Nanobody mutations against an insect ubiquitin-like domain

The most distinctive residue of this site was a helix phenylalanine, an aromatic ring among aliphatic and acidic neighbours. The target was a ubiquitin-like domain-containing protein from Neoptera, possibly just one domain of it, and the binder was a nanobody. All structures and binding outcomes here were predicted by modelling, not measured.

Target sequence: MKVTVTTLSDEIFVLDVSEDLELENFKAFCEIESGLSARDILIVHEGKPLLDGGLSLKSHGVKDGDVVILQHIQSQQPDLSEFD

Starting nanobody: QVQLQESGGGLVQAGGSLRLSCTTSGLTSLIPLVSWFRQAPGEEREFVGAIRSFSGRTDYADSVKGRFTISRDNAKNTFYLQMNSLKTEDTAVYYCAALSVDYGYRSGEYGYWGQGTQVTVSS

In silico complex, binder last:
Amino acid sequence: MKVTVTTLSDEIFVLDVSEDLELENFKAFCEIESGLSARDILIVHEGKPLLDGGLSLKSHGVKDGDVVILQHIQSQQPDLSEFD
Amino acid sequence: QVQLQESGGGLVQAGGSLRLSCTTSGLTSLIPLVSWFRQAPGEEREFVGAIRSFSGRTDYADSVKGRFTISRDNAKNTFYLQMNSLKTEDTAVYYCAALSVDYGYRSGEYGYWGQGTQVTVSS
């Protein structure tokens, strides 16, 4: 199964993976390619975020040739989290 | 499920060049990263460089940057380490290693290693 991964910065890569690949492991591939921590990555497919790391891409409804969007979910560093 | 085999090691004069090969087999589509390491006698294993399987982006240790180049031949399932301007301190056993998703995404641990190939640089 080939999945095209695109970012908001227009970076594109294609992963040829098993349709049974768990989302957790797919995000690990994305971390290696992008340098973004897998904890900080949101994968979006057809406008819906994929959330269950233990489910396969197929179980999330991802099909051969599909496009997913890789989003960085820590785009705003929370300065307020330091609590003065 | 991944097999790695290094080749191309040998004896070379300082200032010379050598190309190492890392041939991969098995479930290579699960390997997002291939790295080269080296270990001199009595020392800890040292990172040399890495290549990302799908983007081709490379990273190198400062000690080899500008002298060593990592490349890939997808048709041969082979990764190369081109070593130029060799120095006696480059003498080591060189290993290729593969990062597999079999260990999950939160581990930086390489799951597969070759047996190593000796590089000896004489002055």
């Amino acid at each position: 199964m080939k999945v095209t991964v695109t970012t908001l910065s227009d970076e594109i890569f294609v992963l040829d993976v098993s349709e049974d690949l768990e989302l957790e492991n797919f995000k690990a591939f994305c971390e290696i390619e992008s340098g973004l921590s897998a904890r900080d990555i949101l994968i979006v497919h057809e406008g819906k975020p994929l959330l269950d790391g233990g489910l396969s891409l197929k179980s999330h409804g991802v099909k051969d040739g599909d496009v997913v969007i890789l989003q960085h979910i820590q785009s705003q560093q929370p300065d307020l989290s330091e609590f003065d | 499920q991944v097999q790695l085999q290094e080749s191309g090691g040998g004896l070379v004069q300082a200032g010379g060049s050598l190309r190492l090969s890392c041939t991969t087999s098995g479930l290579t589509s699960l390997i997002p990263l291939v790295s080269w390491f080296r270990q001199a006698p009595g020392e800890e294993r040292e990172f040399v460089g890495a290549i990302r399987s799908f983007s081709g982006r490379t990273d190198y240790a400062d000690s080899v940057k500008g002298r060593f180049t990592i490349s890939r031949d997808n048709a041969k399932n082979t990764f190369y380490l081109q070593m130029n301007s060799l120095k006696t301190e480059d003498t080591a056993v060189y290993y290729c290693a593969a990062l597999s998703v079999d260990y999950g995404y939160r581990s930086g641990e390489y799951g597969y290693w070759g047996q190593g190939t000796q590089v000896t640089v004489s002055s």

Numbering runs sequentially along each chain, with no antibody scheme. Every mutation was in the nanobody, and each variant was built on and compared with the current lead, initially the starting sequence.

1. For Val101→Phe in CDR3, the predicted binding outlook was negative. The valine had rested against Asn25 and Phe29 on the target helix. The variant gave no reliable pose, so crowding by the larger ring was only a guess. The starting design remained the lead.

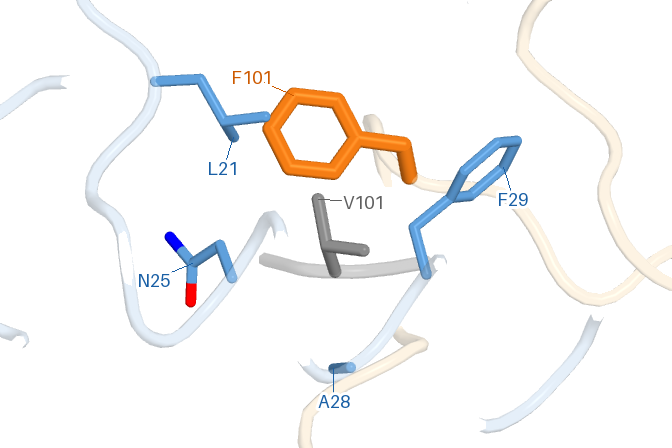
Val101→Phe beside target Asn25, Ala28 and Phe29, with the old side chain gray, the new one orange and target residues blue. Each close-up shows one of several predicted models, with close polar atoms joined by dashes; the text goes by what most predictions agree on, which may be fewer bonds.

2. Pro32→Arg (CDR1), Phe54→Arg (CDR2) and Val101→Ile together were predicted to reduce affinity. Pro32 had contacted target Phe29 and Ile32, while Phe54 had lain against target Leu15, Phe29 and Glu33. Putting charges on this largely greasy patch may have been costly, but no dependable complex emerged to show it. The mutations were dropped.

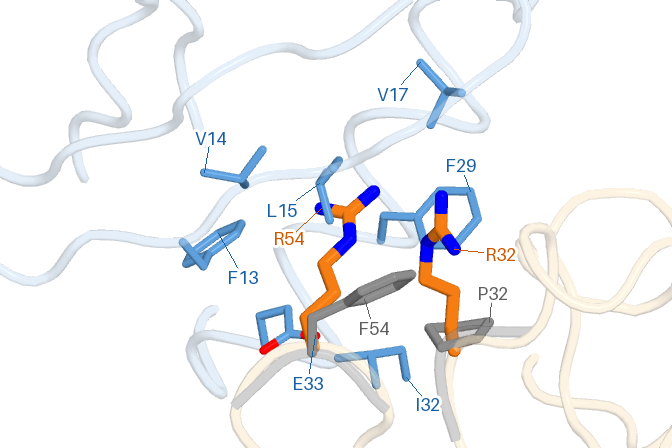
Phe54→Arg and Pro32→Arg overlaid on the earlier pose, near target Leu15, Phe29, Ile32 and Glu33.

3. In silico, Ser53→Asp (CDR2) with Tyr105→Leu (CDR3) lowered affinity. Ser53 had grazed target Glu33, and Tyr105 had covered target Ala28. The aspartate may have been repelled by the glutamate, though the pose was too uncertain to tell. The lead was unchanged.

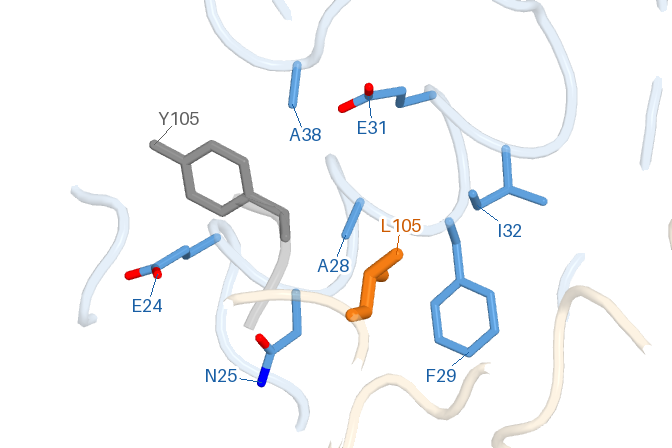
Tyr105→Leu overlaid on the earlier pose, near target Ala28, Glu31 and Ile32.

4. With Ser29→Tyr (CDR1), Ser53→Thr and Phe54→Gly, the computed binding outlook was strongly positive. Ser29 had only brushed the target, whereas tyrosine reached target Ser18 and Leu21. Gly54 gave up the phenylalanine's contacts but formed a backbone-to-backbone hydrogen bond with Asp16 on a target strand, perhaps because losing the ring let the loop approach. Thr53 made only light contact, and Val101 left target Phe29. Credit could not be divided, and all three mutations entered the new lead.

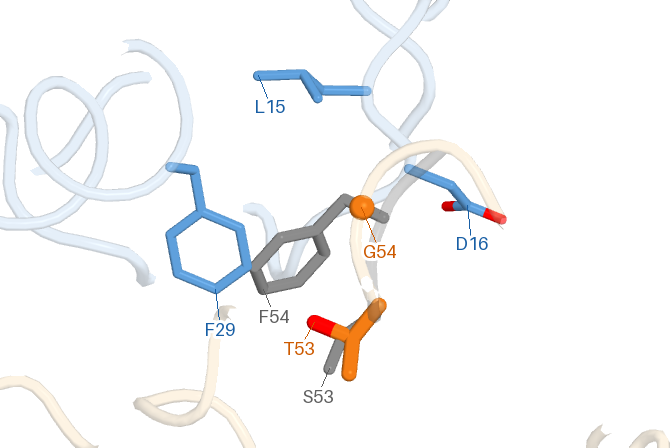
Phe54→Gly and Ser53→Thr, with the earlier binder overlaid on the variant's pose, near target Leu15, Asp16 and Phe29.

5. Leu30→Ser (CDR1), Pro32→Leu and Gly54→Phe were predicted to reduce affinity sharply. The set shortened a side chain that had met target Asn25, replaced the proline on target Phe29 and Ile32, and returned a ring to the position bonded to target Asp16. With no trustworthy pose, the cause stayed open, and the set was discarded.

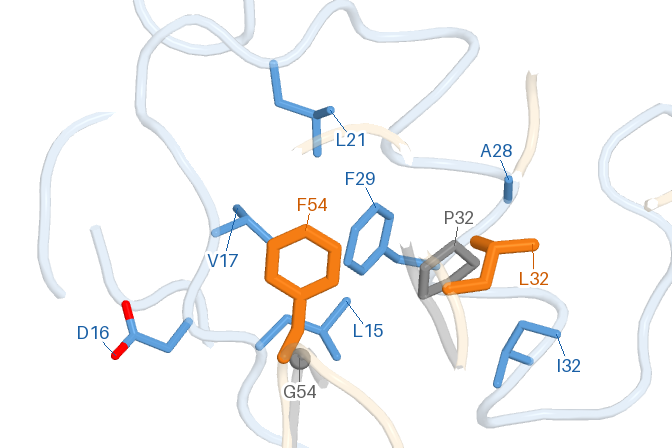
Gly54→Phe and Pro32→Leu overlaid on the earlier pose, near target Asp16, Phe29 and Ile32.

6. In silico, Leu99→Gln in CDR3 raised affinity. Both side chains only skimmed target Ile32, so the effect was probably indirect. Nanobody Arg52 traded a hydrogen bond to the backbone of target Ile32 for a salt bridge with target Glu33. Nanobody Leu33 gained contact with that isoleucine, and Ser107 hydrogen-bonded to target Glu31. Gln99 was carried forward.

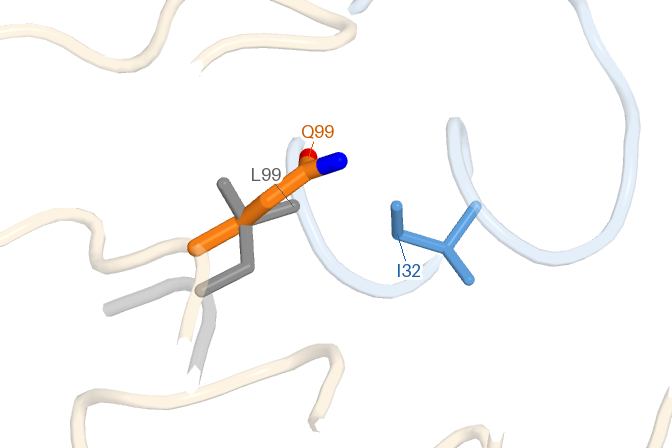
Leu99→Gln beside target Ile32.

7. For Pro32→Leu with Tyr103→Ser (CDR3), the predicted binding outlook was positive. Leucine kept the proline's contacts with target Phe29 and Ile32 and extended to Ala28, a sensible match for a hydrophobic helix face. Neither residue at 103 engaged the target consistently. Target Glu31 lost Ser107 but gained a hydrogen bond from Tyr105 and a salt bridge from Arg106. Leu30 settled against target Asn25, while nanobody Leu33 and Arg52 lost some packing. Leucine looked the likelier contributor but was not tested alone. This became the current lead.

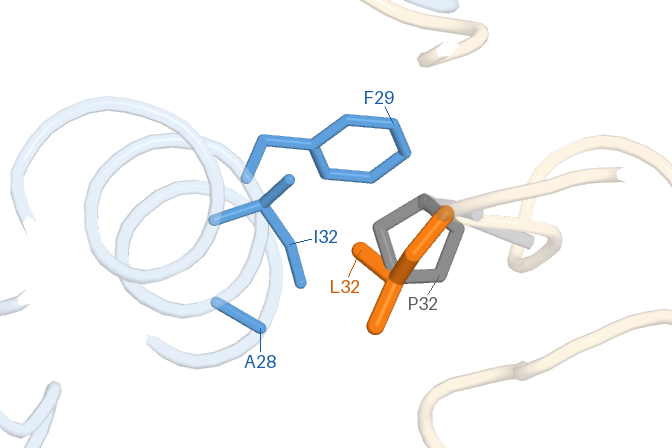
Pro32→Leu against target Ala28, Phe29 and Ile32.

8. The Gly54→His substitution was predicted to reduce affinity greatly. Histidine kept the backbone bond to target Asp16 and added packing against target Asp16, Val17 and Phe29. However, Tyr29 came away from target Ser18 and Leu21, and Leu30 from Asn25. A bulky residue here apparently gained local contact at CDR1's expense, so glycine stayed.

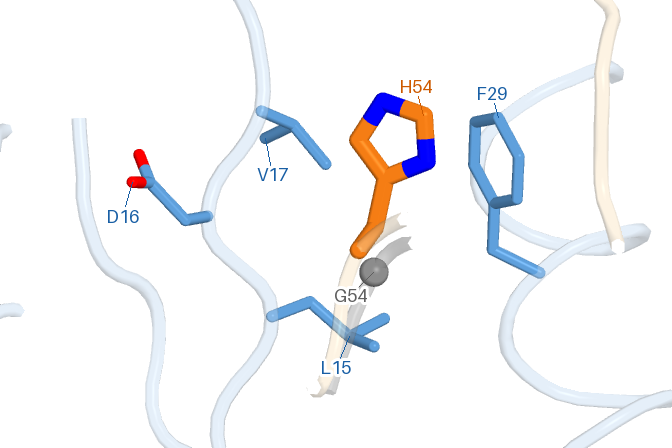
Gly54→His near target Asp16, Val17 and Phe29.

9. In silico, Leu32→Gly with Ser55→Gln (CDR2) lowered affinity substantially. Glycine left the target helix largely uncovered, and glutamine lay against target Phe13 in place of serine's hydrogen bond to Glu33. The nanobody shifted and picked up other contacts, but lost Arg52's salt bridge and CDR1's hold on target Leu21 and Asn25. Neither mutation was kept.

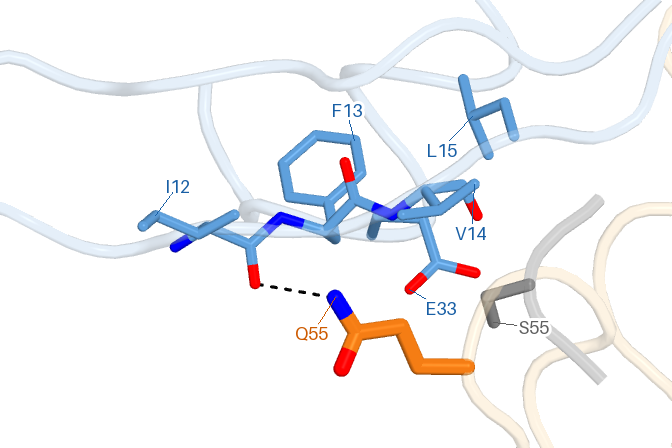
Ser55→Gln near target Phe13 and Glu33.

10. For Tyr29→His, Leu30→Ser and Gly54→Arg, the modelled binding outlook was strongly negative. The smaller CDR1 residues no longer held target Ser18, Leu21 or Asn25. Arg54 leaned on target Leu15 and Phe29 without the backbone bond to Asp16. The pose moved, and Arg52 and Arg106 lost their salt bridges. Any of the three could have been responsible, and the lead stood.

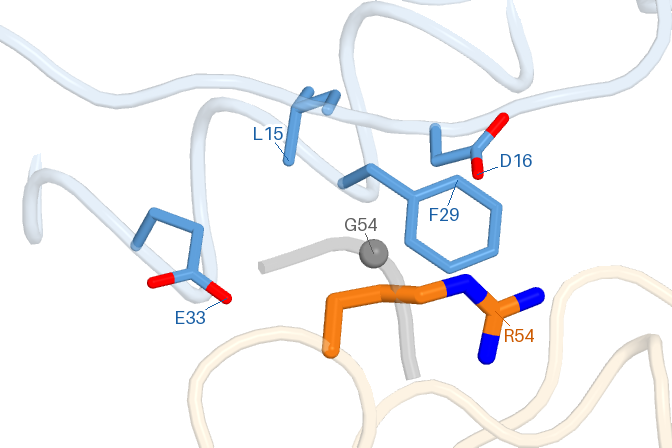
Gly54→Arg near target Leu15, Asp16 and Phe29.

11. Leu32→Met, Thr53→Gln and Tyr105→Leu were predicted to reduce affinity considerably. Methionine covered the same helix residues as leucine, but Gln53 and Leu105 found no lasting partner. Lacking tyrosine's reach and hydroxyl, Leu105 neither covered target Ala28 nor bonded to Glu31. Arg52's salt bridge and the CDR1 contacts with target Leu21 and Asn25 also went. The variant was set aside.

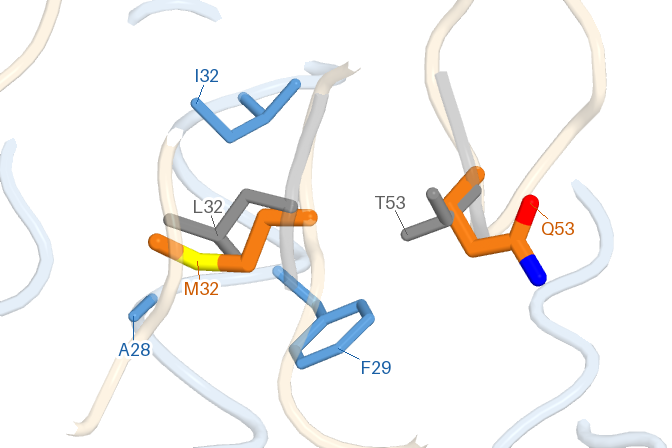
Leu32→Met and Thr53→Gln with target Ala28, Phe29 and Ile32.

12. In silico, Arg52→Met (CDR2), Val101→Phe and Tyr105→Pro lowered affinity markedly. Methionine still touched target Ile32 but could supply neither arginine's hydrogen bond to that backbone nor its salt bridge with Glu33. Pro105 lost target Ala28 and Glu31, and Tyr29 slipped off target Leu21. Phe101 spread across target Glu24, Asn25 and Ala28, which apparently did not compensate. The lead was retained.

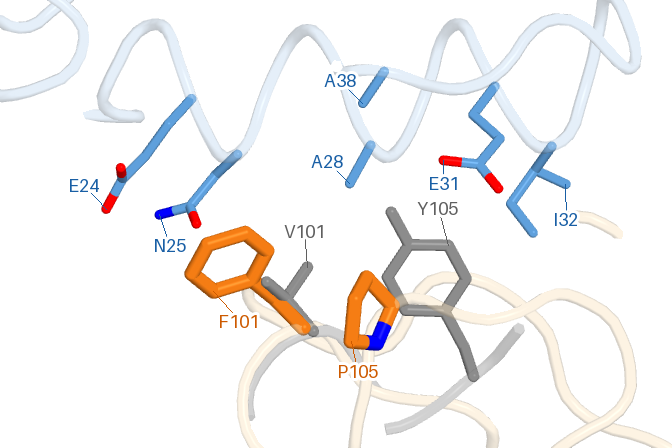
Val101→Phe and Tyr105→Pro near target Glu24, Asn25, Ala28 and Glu31.

13. For Tyr29→Pro, the predicted binding outlook was negative. Proline merely grazed target Phe29 and left Ser18 and Leu21 behind, while Tyr105 lost its hydrogen bond to target Glu31. As a lone mutation, this supported a role for the tyrosine's reach, although proline may also have bent the loop. Tyr29 was kept.

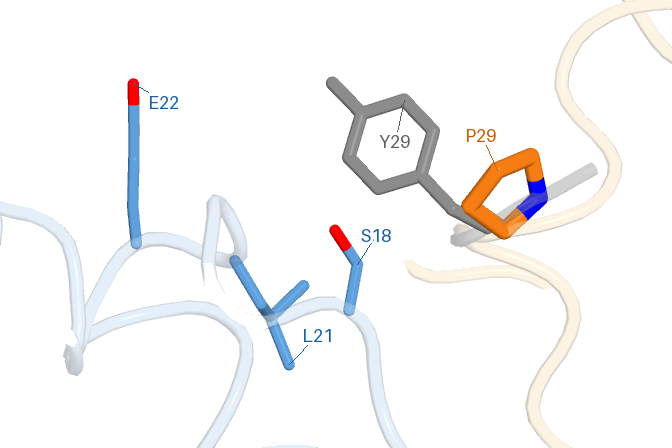
Tyr29→Pro near target Ser18, Leu21 and Glu22.

14. Ser55→Arg with Arg106→Glu (CDR3) was predicted to reduce affinity steeply. Arg55 replaced serine's hydrogen bond to target Glu33 with a salt bridge and also touched Phe13. Glu106 removed the like-charge pairing with target Arg39, but gave up the salt bridge to Glu31 and put an acid beside it. That reversal was a plausible cause, though not an isolated one. Both mutations were dropped.

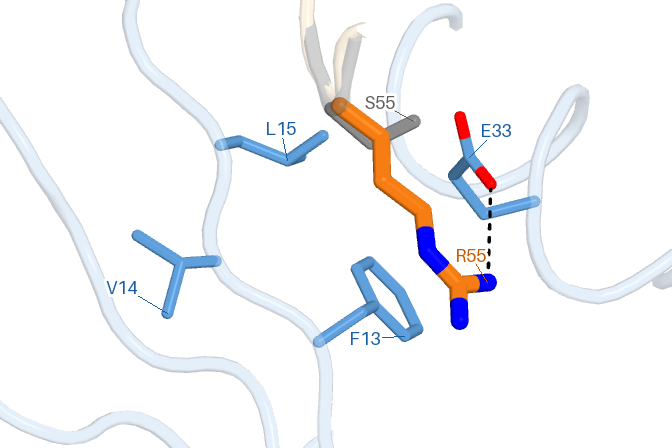
Ser55→Arg near target Phe13 and Glu33.

15. In silico, Tyr29→Phe, Ser55→Arg and Arg57→Lys (CDR2) lowered affinity by a wide margin. Without the hydroxyl, the ring at 29 lost target Ser18 and barely reached Leu21. Arg55 again paired with target Glu33, but Lys57 did not keep Arg57's salt bridge to it, so one ion pair merely replaced another. The current lead held.

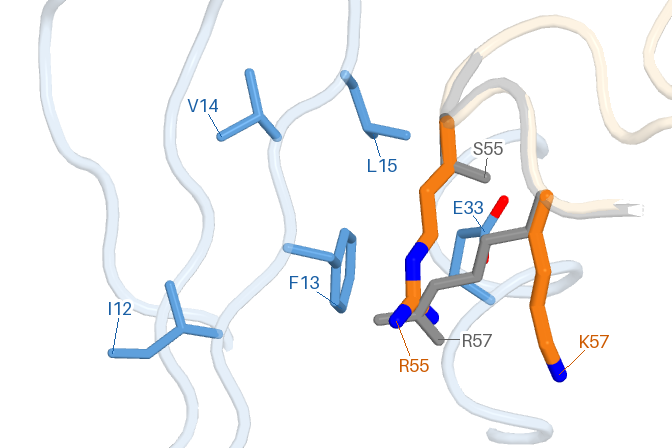
Ser55→Arg and Arg57→Lys near target Phe13 and Glu33.

16. For Leu32→Met alone, the computed binding outlook was negative. Both side chains sat against target Ala28, Phe29 and Ile32, so the contacts did not explain the difference. Branched leucine may simply have fitted better than flexible methionine. Leucine stayed.

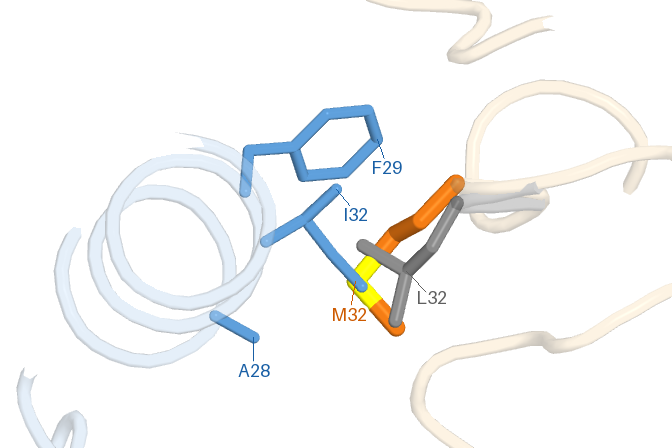
Leu32→Met against target Ala28, Phe29 and Ile32.

The best design overall was variant 7, carrying Ser29→Tyr, Pro32→Leu, Ser53→Thr, Phe54→Gly, Leu99→Gln and Tyr103→Ser. It was predicted to bind far better than the start, with a confidently modelled interface.

Final nanobody: QVQLQESGGGLVQAGGSLRLSCTTSGLTYLILLVSWFRQAPGEEREFVGAIRTGSGRTDYADSVKGRFTISRDNAKNTFYLQMNSLKTEDTAVYYCAAQSVDSGYRSGEYGYWGQGTQVTVSS

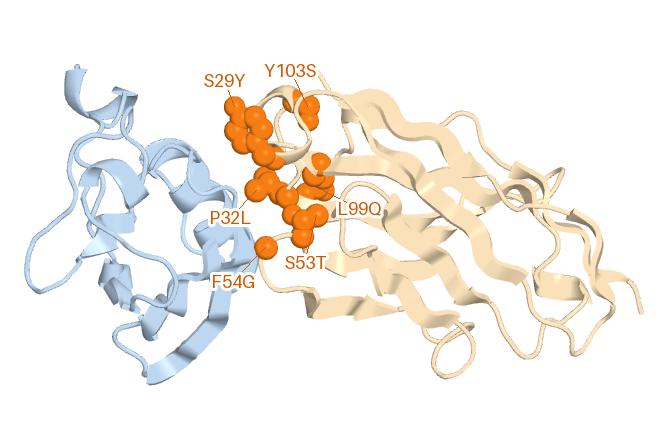
The whole final complex, with the target pale blue, the nanobody pale orange and side chains that differ from the start as orange spheres.

The predictions favored hydrophobic cover on the target helix, with nanobody Leu32 over Ala28, Phe29 and Ile32, and Leu30 and Val101 against Asn25. They also favored a tyrosine at nanobody position 29 to reach target Ser18 and Leu21, and a glycine at 54 bonded to the backbone of target Asp16.

The surrounding acids were best served by positive charges and hydrogen-bond donors. Nanobody Arg52, Ser55 and Arg57 met target Glu33, Tyr105 and Arg106 met Glu31, and framework Lys76 paired with Asp16. The preferred glutamine at 99 seemed to act indirectly.

On single-mutation evidence, the models disfavored proline at nanobody position 29, methionine at 32, histidine at 54 and phenylalanine at 101. Combined mutations suggested, less firmly, avoiding other bulky residues at 54, longer side chains at 55, an acid at 106, and the loss of Arg52 or Tyr105. Extra contact at one position was not favored when it came with losses elsewhere, particularly in CDR1.